The target is an acyl-CoA thioesterase from Lachnospiraceae, and the sequence here may be one domain of it. Enzymes of this family split acyl-CoA into a free fatty acid and coenzyme A.

Target sequence: MTKEEIKARVESNGFAKHIGIEILEADQGHAAGRIVLAPIHGNPIGSIHGGCIFTLVDTIAGTAFVSTGKSCTTLSSNIDFLNAAIKSKVLTARAEPVRIGNHIAVFDVRVTDERNVLIARASVTFYVLNSK

The binder is a nanobody, a single antibody domain that reaches its target mainly through three loops, CDR1 to CDR3.

Starting nanobody: QVQLQESGGGLVQAGGSLRLSCAASGNIFNIYKYGWYRQAPGKEREFVAGIFSDGVTVYADSVKGRFTISRDNAKNTVYLQMNSLKPEDTAVYYCAVEKPKRGRLTDVEPYWGQGTQVTVSS

Structure prediction before any mutation:
């Protein structure tokens, strides 16, 4: 995807834009994205809200799929929160295809912070909307 | 295929300043992130500061406000300006870069320098 296409995708996704998700790269079923963390992302105990991490995961996995030229909706996802992001400043999500079928696609996503600590790992399954 | 050369380390009194440099050479196209790490005797290597290809910077809490990371793209060099140095800043400082493996940010590979000693005397 070009920089113009990436910008348009972020601007068309009001929730991702609101929490500050940046798409760094998306091509051929791969995507990388980032959040620079701010107080709005935290929960009352100072950790990063799990829903924020999941939104990053879902957005970047969806972007990876769309980079293949198809459209999708999230069918299911599983996420493991492997380390607390209490002192993290930047989260980076990296999505890679496991399988892209005609009706179902599966992506693996890893989330690391600026220290290269693995914060979360996820599997995201999409239903293909324009399969023909 | 990326070589990193740190310089600028040395002995300095508490409250003093040093500027570390890290020159990157070899296959340096598309470096995604430069980072500084440090390792004190008997401790694990820890993150100090990072700068991404788009200029975003990040700092460990222990150095925030005292250290500044910067980059000179023309020289393929990253700097760490260290001010208000404390004895606990004594460590070997390592430069590291992350570079896409097979041209994708989804698969990055780190490269490390040899390190430069910083010693802060009281």
């Amino acid at each position: 995807m070009t920089k113009e296409e990436i910008k348009a995708r972020v601007e068309s996704n009001g929730f991702a834009k609101h929490i500050g998700i940046e798409i760094l790269e998306a091509d051929q079923g791969h995507a990388a994205g980032r959040i620079v963390l701010a107080p709005i992302h935290g929960n009352p105990i100072g950790s990063i809200h799990g829903g924020c991490i999941f939104t990053l995961v879902d957005t970047i996995a969806g972007t990876a799929f769309v980079s293949t030229g198809k459209s999708c909706t999230t069918l299911s996802s599983n996420i493991d929160f492997l380390n607390a992001a209490i002192k993290s400043k930047v989260l980076t999500a990296r999505a890679e295809p496991v399988r892209i079928g005609n009706h179902i696609a599966v992506f693996d996503v890893r989330v690391t912070d600026e220290r290269n600590v693995l914060i979360a790992r996820a599997s995201v399954t999409f239903y293909v909307l324009n399969s023909k | 295929q990326v070589q990193l050369q740190e310089s600028g380390g040395g002995l300095v009194q508490a409250g003093g300043s040093l500027r570390l440099s890290c020159a990157a050479s070899g296959n340096i196209f598309n470096i995604y992130k430069y980072g500084w790490y440090r390792q004190a005797p008997g401790k694990e290597r820890e993150f100090v500061a990072g700068i991404f290809s788009d200029g975003v910077t990040v700092y460990a809490d222990s150095v925030k406000g005292r250290f500044t990371i910067s980059r000179d793209n023309a020289k393929n060099t990253v700097y760490l300006q260290m001010n208000s140095l404390k004895p606990e800043d004594t460590a070997v400082y390592y430069c590291a870069v992350e570079k896409p493996k097979r041209g994708r940010l989804t698969d990055v590979e780190p490269y490390w320098g040899q390190g430069t000693q910083v010693t802060v005397s009281s």

Residues are numbered sequentially along each chain, not by an antibody scheme. Every structure and every binding outcome below comes from computation; nothing was measured in a laboratory.

The target's site is mostly strand, with loop residues K89 and D113 to N116 at its edge. It mixes charge (R34, R94, R110, E25, E96, D108, E114) with small or greasy residues (L24, A31, A32, V90). In the starting model, the binder's L105 in CDR3 packs on target L24 and E25, F52 in CDR2 packs on V90, D54 in CDR2 pairs with R34, and the K33 side chain in CDR1 hydrogen-bonds to the backbone of E114. This is the first working design; each mutant is compared with the working design of its moment.

## Mutant 1: Y32V/K33R/F52I

This mutant changes two CDR1 residues and one in CDR2, and its predicted binding is far weaker. The working design stays. Before the swaps, Y32 packs on target L24, K33 bonds to the backbone of E114 and F52 packs on V90. Afterwards the model finds no reliable placement. One possible reason is that V32 and I52 both replace aromatic rings with smaller side chains.

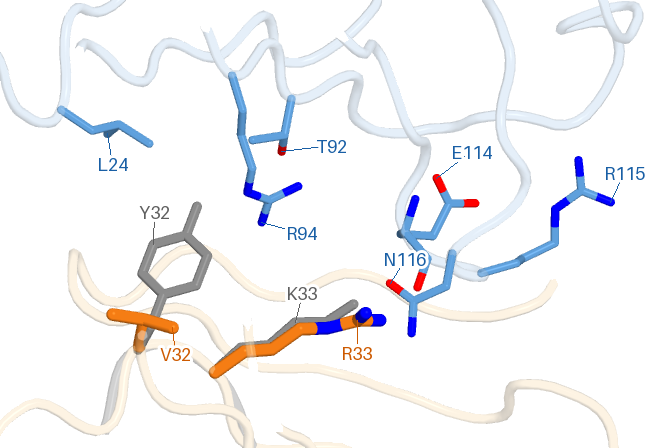
Y32V and K33R near target L24, T92, R94, E114, R115 and N116, with the old side chains gray, the new ones orange and the target blue. Dashes in these pictures mark polar contacts in a single prediction; a bond that most other predictions lack is treated as absent in the text.

## Mutant 2: V56L/L105F

With one swap in CDR2 and one in CDR3, the modelled interaction gets stronger, and this becomes the working design. L56 now packs on target R34, which V56 hardly reached. F105 spreads over E25, H30, A31, A32, R94, A95 and E96, and its backbone hydrogen-bonds to R94 and E96. The pose also shifts: R104 gains salt bridges with E96 and D108, while E98 loses its hydrogen bond to N116. The larger F105 ring probably helps by covering more surface, though the two swaps are not separated.

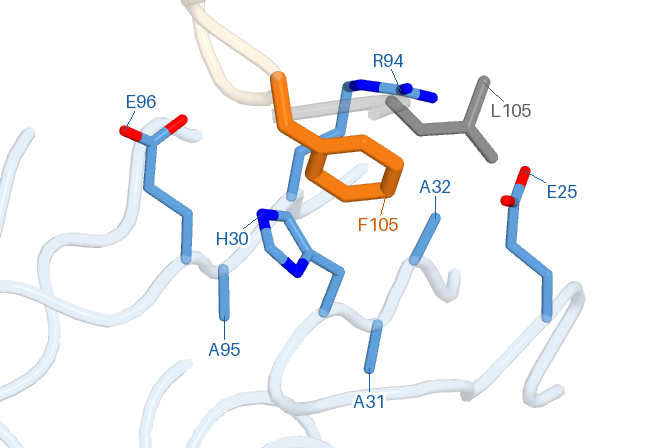
L105F with target E25, H30, A31, A32, R94, A95 and E96, the old binder laid onto the new pose.

## Mutant 3: D54S/D107T

Two acids, one in CDR2 and one in CDR3, become small polar residues, and predicted binding is greatly reduced. The working design is unchanged. D54 forms a salt bridge with target R34, and D107 forms one with R110. With S54 and T107 no dependable pose emerges. Plausibly, the two neutral side chains cannot replace the charge pairing with these arginines.

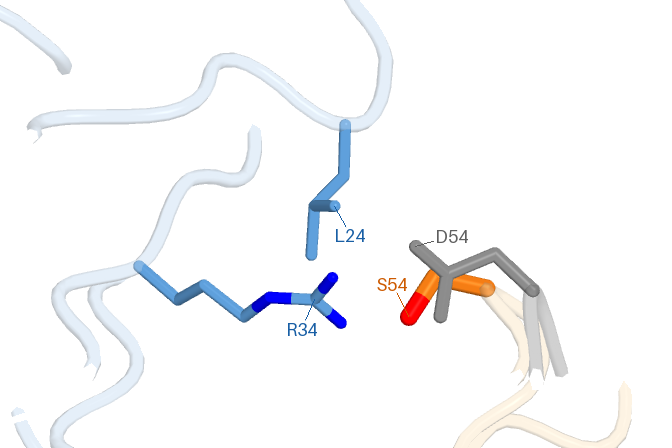
D54S near target L24 and R34, the variant laid onto the earlier pose.

## Mutant 4: Y32H/E98H

Histidine enters both CDR1 and CDR3, and the pair is predicted to weaken binding severely, so the working design stays. Y32 had been hydrogen-bonding to and packing on target T92, while E98 packed on N116. The mutant has no trustworthy pose, so the contacts cannot show which histidine does the harm.

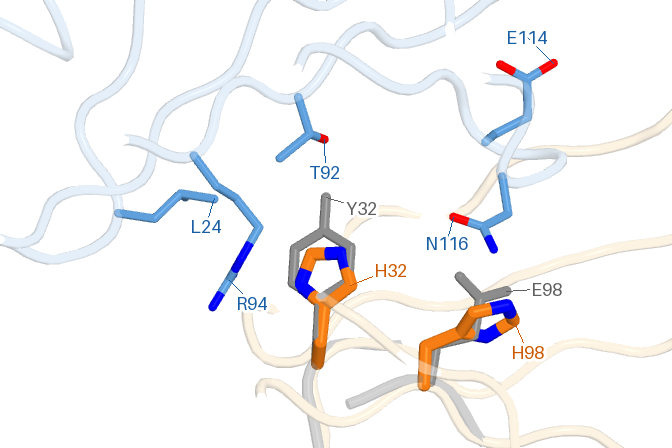
Y32H and E98H near target L24, T92, R94, E114 and N116, the variant laid onto the earlier pose.

## Mutant 5: F52W/E98H/P110Q

Here one CDR2 swap joins two in CDR3, and the modelled interaction gets much weaker. The working design holds. F52 packs on target V90, E98 packs on N116, and P110 makes only slight contact with N116. None of the replacements is placed with confidence. The bulkier W52 may not fit where F52 sat, but E98H and P110Q are equally open to suspicion.

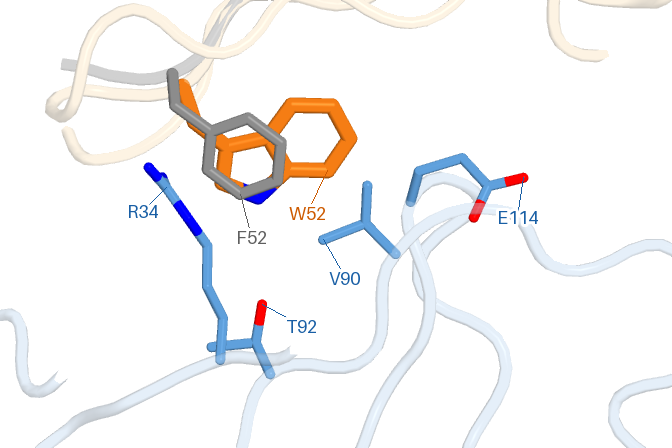
F52W near target R34, V90, T92 and E114, the variant laid onto the earlier pose.

## Mutant 6: Y32L/E98R/T106D

One CDR1 swap and two CDR3 swaps together leave predicted binding far weaker, and the working design is kept. T106 sits deep in the contact, packing on target R94, A95, E96 and R110, with its backbone hydrogen-bonded to E96. Y32 touches T92 and E98 touches N116. The model loses its reliable pose. D106 would bring a negative charge near E96, a possible cost, but the three swaps are not separated.

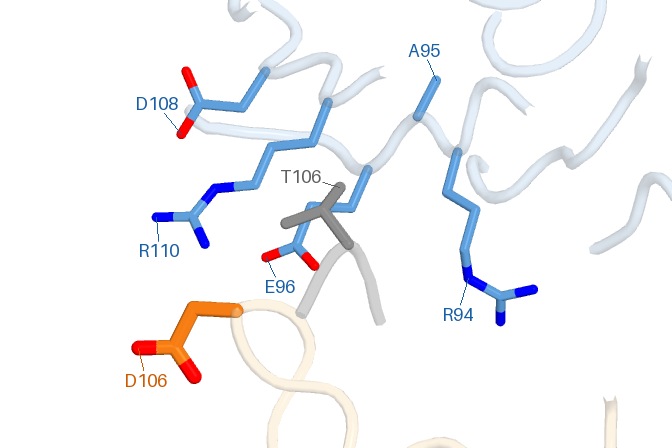
T106D near target R94, A95, E96, D108 and R110, the variant laid onto the earlier pose.

## Mutant 7: L56G/D107N/P110L

This CDR2 swap and two CDR3 swaps are predicted to weaken binding by a large margin, leaving the working design in place. This time the pose is clear. G56 scarcely meets target R34, N107 has a hydrogen bond to R110 instead of a salt bridge, and L110 gains packing on N116. F105 also loses its backbone bond to R94. Glycine has no side chain to pack on R34, which may explain part of the loss.

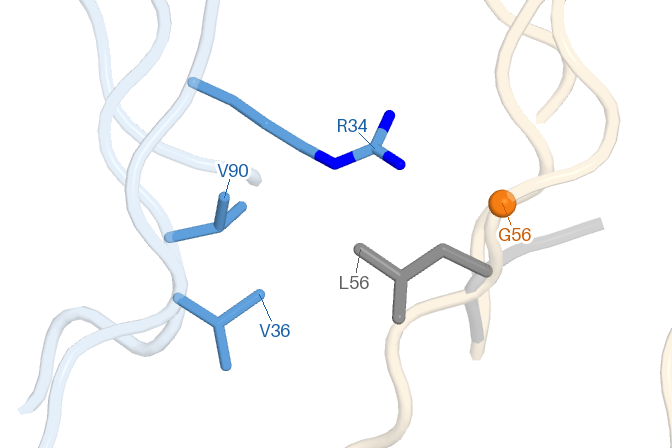
L56G with target R34, V36 and V90.

## Mutant 8: Y32D/D107E/V108L

A CDR1 swap combined with two neighbouring CDR3 swaps gives stronger predicted binding, and this mutant becomes the working design. D32 gives up Y32's contacts with target T92 and forms a salt bridge with R94. E107 packs on R110, where D107 had a salt bridge, and L108 keeps V108's packing on R94. K33 loses its bond to the backbone of E114. The opposite charges of D32 and R94 may contribute, but the gain belongs to the trio.

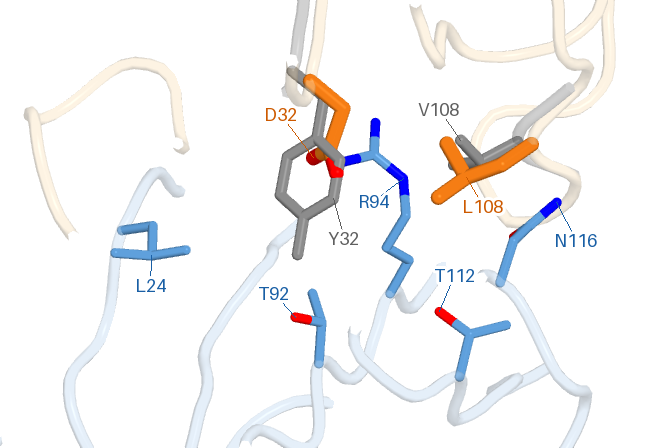
Y32D and V108L with target L24, T92, R94, T112 and N116.

## Mutant 9: Y34M/F52Y/P110E

One swap in each CDR leaves predicted binding about the same, so the working design does not change. Position 34 has no steady target contact before or after. Y52 still packs on target V90, as F52 did. E110 hydrogen-bonds to and packs on N116, which P110 scarcely touched, while R104 loses its packing on E96. F52 and Y52 are both aromatic and similar in size, which probably makes that swap easy to absorb.

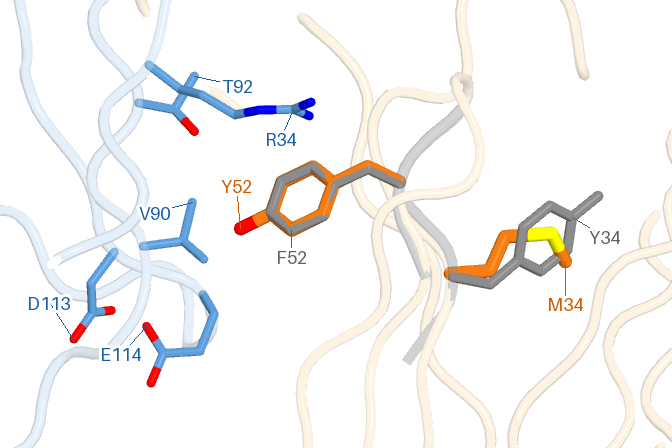
Y34M and F52Y with target R34, V90, T92, D113 and E114.

## Mutant 10: Y59W/E98H/T106R

With one CDR2 swap and two in CDR3, the modelled interaction gets far weaker; the working design stays. W59 touches target K89 as lightly as Y59 did, and H98 keeps E98's contacts with N116. R106 forms salt bridges with E96 and D108 but sits close to the like charge of R110, and R104 loses its own salt bridge with D108. The contacts do not readily explain so large a drop.

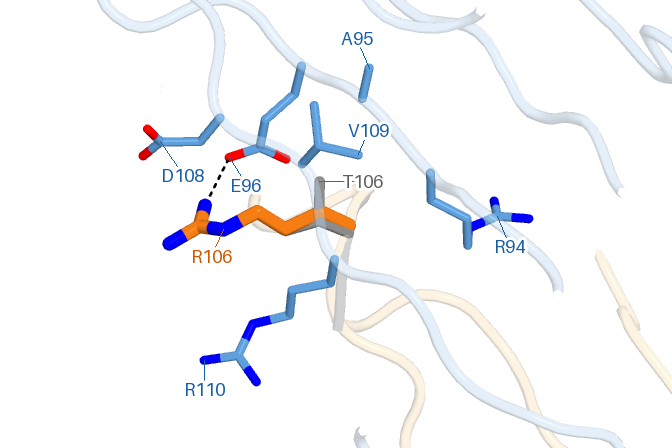
T106R with target R94, A95, E96, D108, V109 and R110.

## Mutant 11: K33L/P110E

A CDR1 lysine becomes leucine while a CDR3 proline becomes glutamate, and predicted binding is greatly reduced. The working design remains. K33 packs on target E114, and P110 lies at the edge of N116. No reliable pose survives. The pair removes a positive charge and adds a negative one near E114, which may be unfavorable.

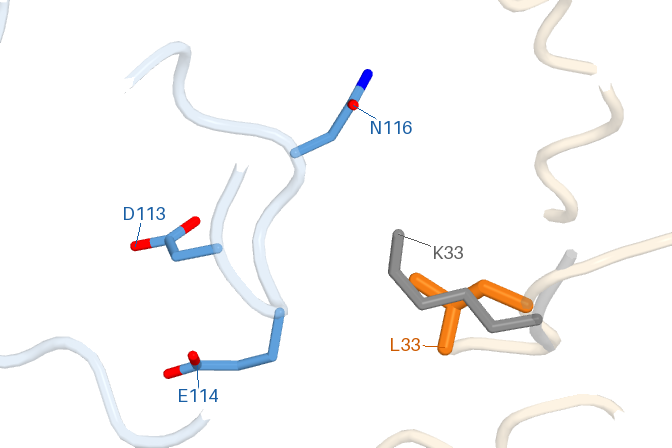
K33L near target D113, E114 and N116, the variant laid onto the earlier pose.

## Mutant 12: K33L/F52Y

K33L returns, now with a CDR2 swap, and predicted binding is weaker, though not drastically. The working design is retained. L33 still packs on target E114, and Y52 packs on both V90 and E114. Since packing is kept, the loss of K33's positive charge beside E114 is a reasonable suspect.

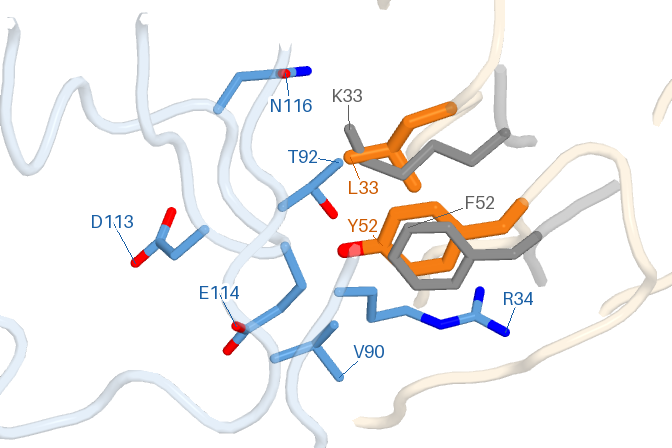
K33L and F52Y with target R34, V90, T92, D113, E114 and N116.

## Mutant 13: K33R/F105Y

These conservative swaps, in CDR1 and CDR3, leave predicted binding essentially unchanged, and the working design stays. The R33 side chain hydrogen-bonds to target T112 and to the backbone of D113, in place of K33's packing on E114. Y105 gains a hydrogen bond to E25, loses packing on A32 and keeps the backbone bonds to R94 and E96. Positive charge at 33 and an aromatic ring at 105 both persist, which fits the small effect.

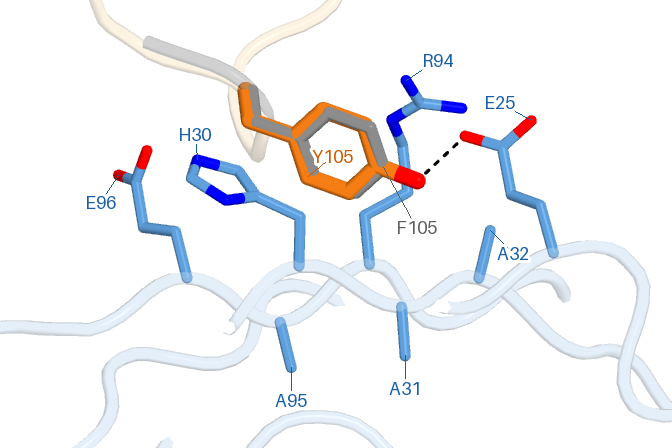
F105Y with target E25, H30, A31, A32, R94, A95 and E96.

## Mutant 14: K33P/D54E/L56R

One CDR1 swap and two CDR2 swaps are predicted to weaken binding severely, so the working design is untouched. K33 packs on target E114, D54 pairs with R34, and L56 packs on R34, V36 and V90. The mutant has no dependable pose. R56 would place a positive charge near R34, a likely source of repulsion, although P33 and E54 may also matter.

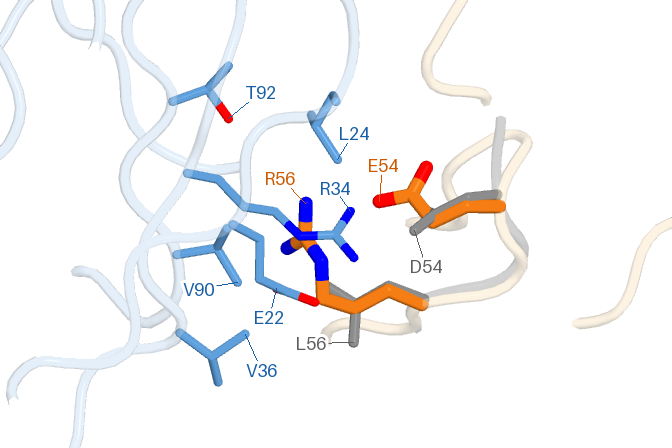
D54E and L56R near target E22, L24, R34, V36, V90 and T92, the variant laid onto the earlier pose.

## Mutant 15: K33L/F52Y/E98Q/P110E

The swaps of mutant 12 are joined by two in CDR3, and predicted binding is improved, so this becomes the working design. L33 packs on target E114, and Y52 packs on V90. The Q98 side chain hydrogen-bonds to the backbone of E114, where E98 had bonded to N116, and E110 packs on N116. The Y37 side chain also gains a bond to the backbone of E114. Compared with mutant 12, the added E98Q/P110E pair turns a loss into a gain; perhaps removing E98's negative charge near E114 offsets the missing lysine.

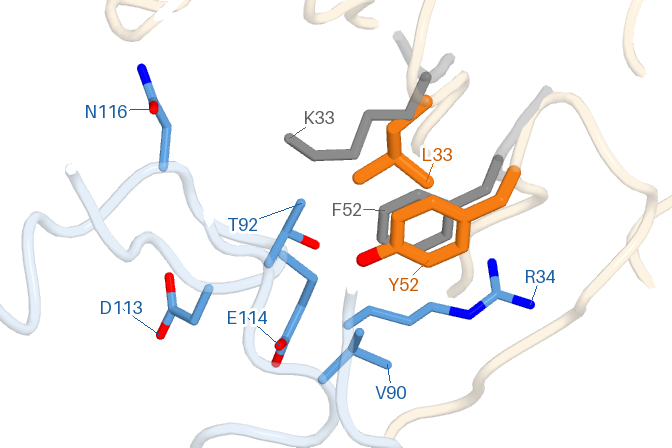
K33L and F52Y with target R34, V90, T92, D113, E114 and N116.

## Mutant 16: D32L/Y52F/L56I/E107L

Four swaps across the three CDRs leave predicted binding about level, and the working design is kept. L32 packs on target T92 instead of pairing with R94, and L107 packs on R110 without E107's salt bridge. F52 packs on R34 and V90, and I56 still packs on R34. Greasy packing may make up for the lost charge pairs.

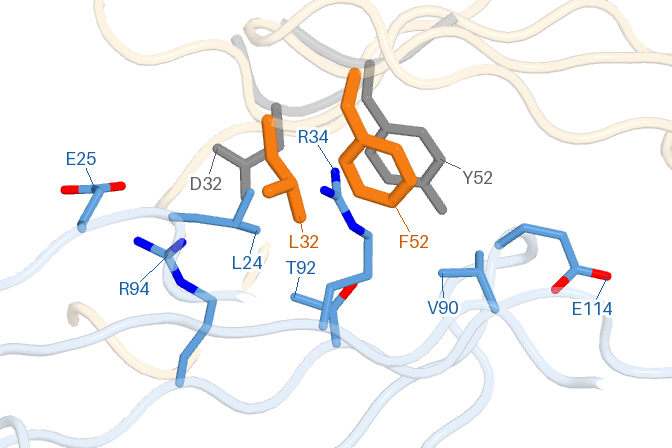
D32L and Y52F with target L24, E25, R34, V90, T92, R94 and E114.

## Mutant 17: D32L/L56V/V58S/L108F

One CDR1 swap, two in CDR2 and one in CDR3 leave the modelled interaction far weaker, and the working design stands. D32 pairs with target R94, L56 packs on R34, V58 packs on K89 and V90, and L108 packs on R94 with its backbone bonded to N116. No reliable pose remains. The small, polar S58 may pack poorly, but the swaps cannot be judged separately.

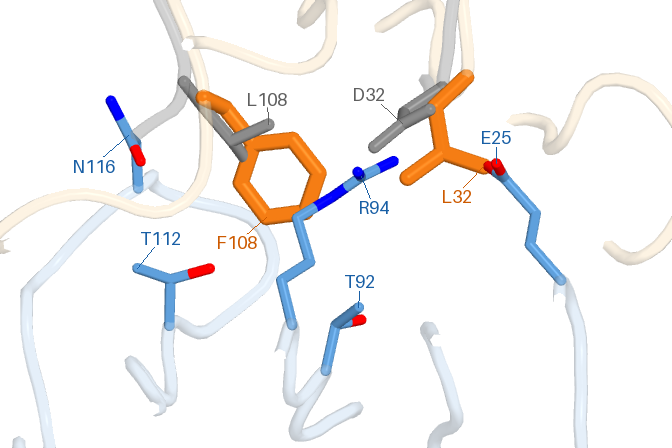
D32L and L108F near target E25, T92, R94, T112 and N116, the variant laid onto the earlier pose.

## The design that remains

Mutant 15 is the overall best, with predicted binding far stronger than the starting nanobody's and a confidently modelled interface.

Final nanobody: QVQLQESGGGLVQAGGSLRLSCAASGNIFNIDLYGWYRQAPGKEREFVAGIYSDGLTVYADSVKGRFTISRDNAKNTVYLQMNSLKPEDTAVYYCAVQKPKRGRFTELEEYWGQGTQVTVSS

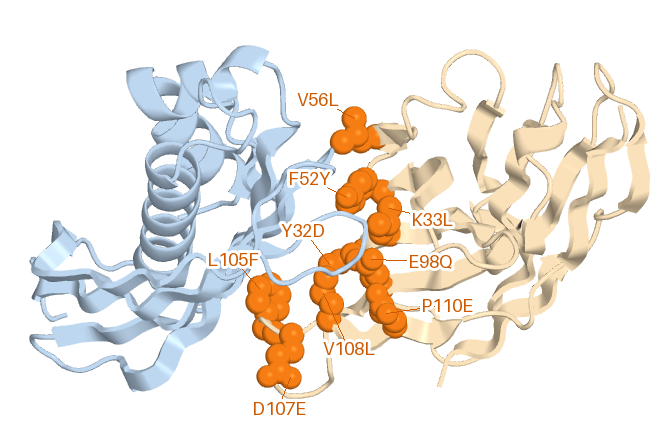
The whole final complex, target pale blue and binder pale orange, with side chains that differ from the start shown as orange spheres.

## What this target wants from a binder

The predictions favor a broad aromatic at 105, lying across the target from E25 to E96. Phenylalanine arrives in a winning pair, and tyrosine holds level. Next to it, T106 is best left alone: aspartate and arginine appear only in much weaker mutants, though always with other swaps.

In CDR2, 52 suits phenylalanine or tyrosine against V90, while isoleucine and tryptophan occur only in failed combinations. Position 56 favors leucine or isoleucine over R34; glycine and arginine look risky. D54, paired with R34, and V58, near K89 and V90, are worth keeping, although their replacements were never tested alone.

Around R94 and R110, acids at 32 and 107 work well, yet leucine at both is tolerated in one mutant, so these salt bridges seem helpful rather than essential. L108 sits well by R94.

Near E114 and N116, the residues depend on one another. Lysine or arginine at 33 is acceptable; leucine there is favored only alongside Q98 and E110 together, in a mutant that also carries Y52. Histidine or arginine at 98 appears only in losing groups. The broad lesson is to match charge to the arginines, keep packing residues well sized, and judge neighbouring swaps as a set.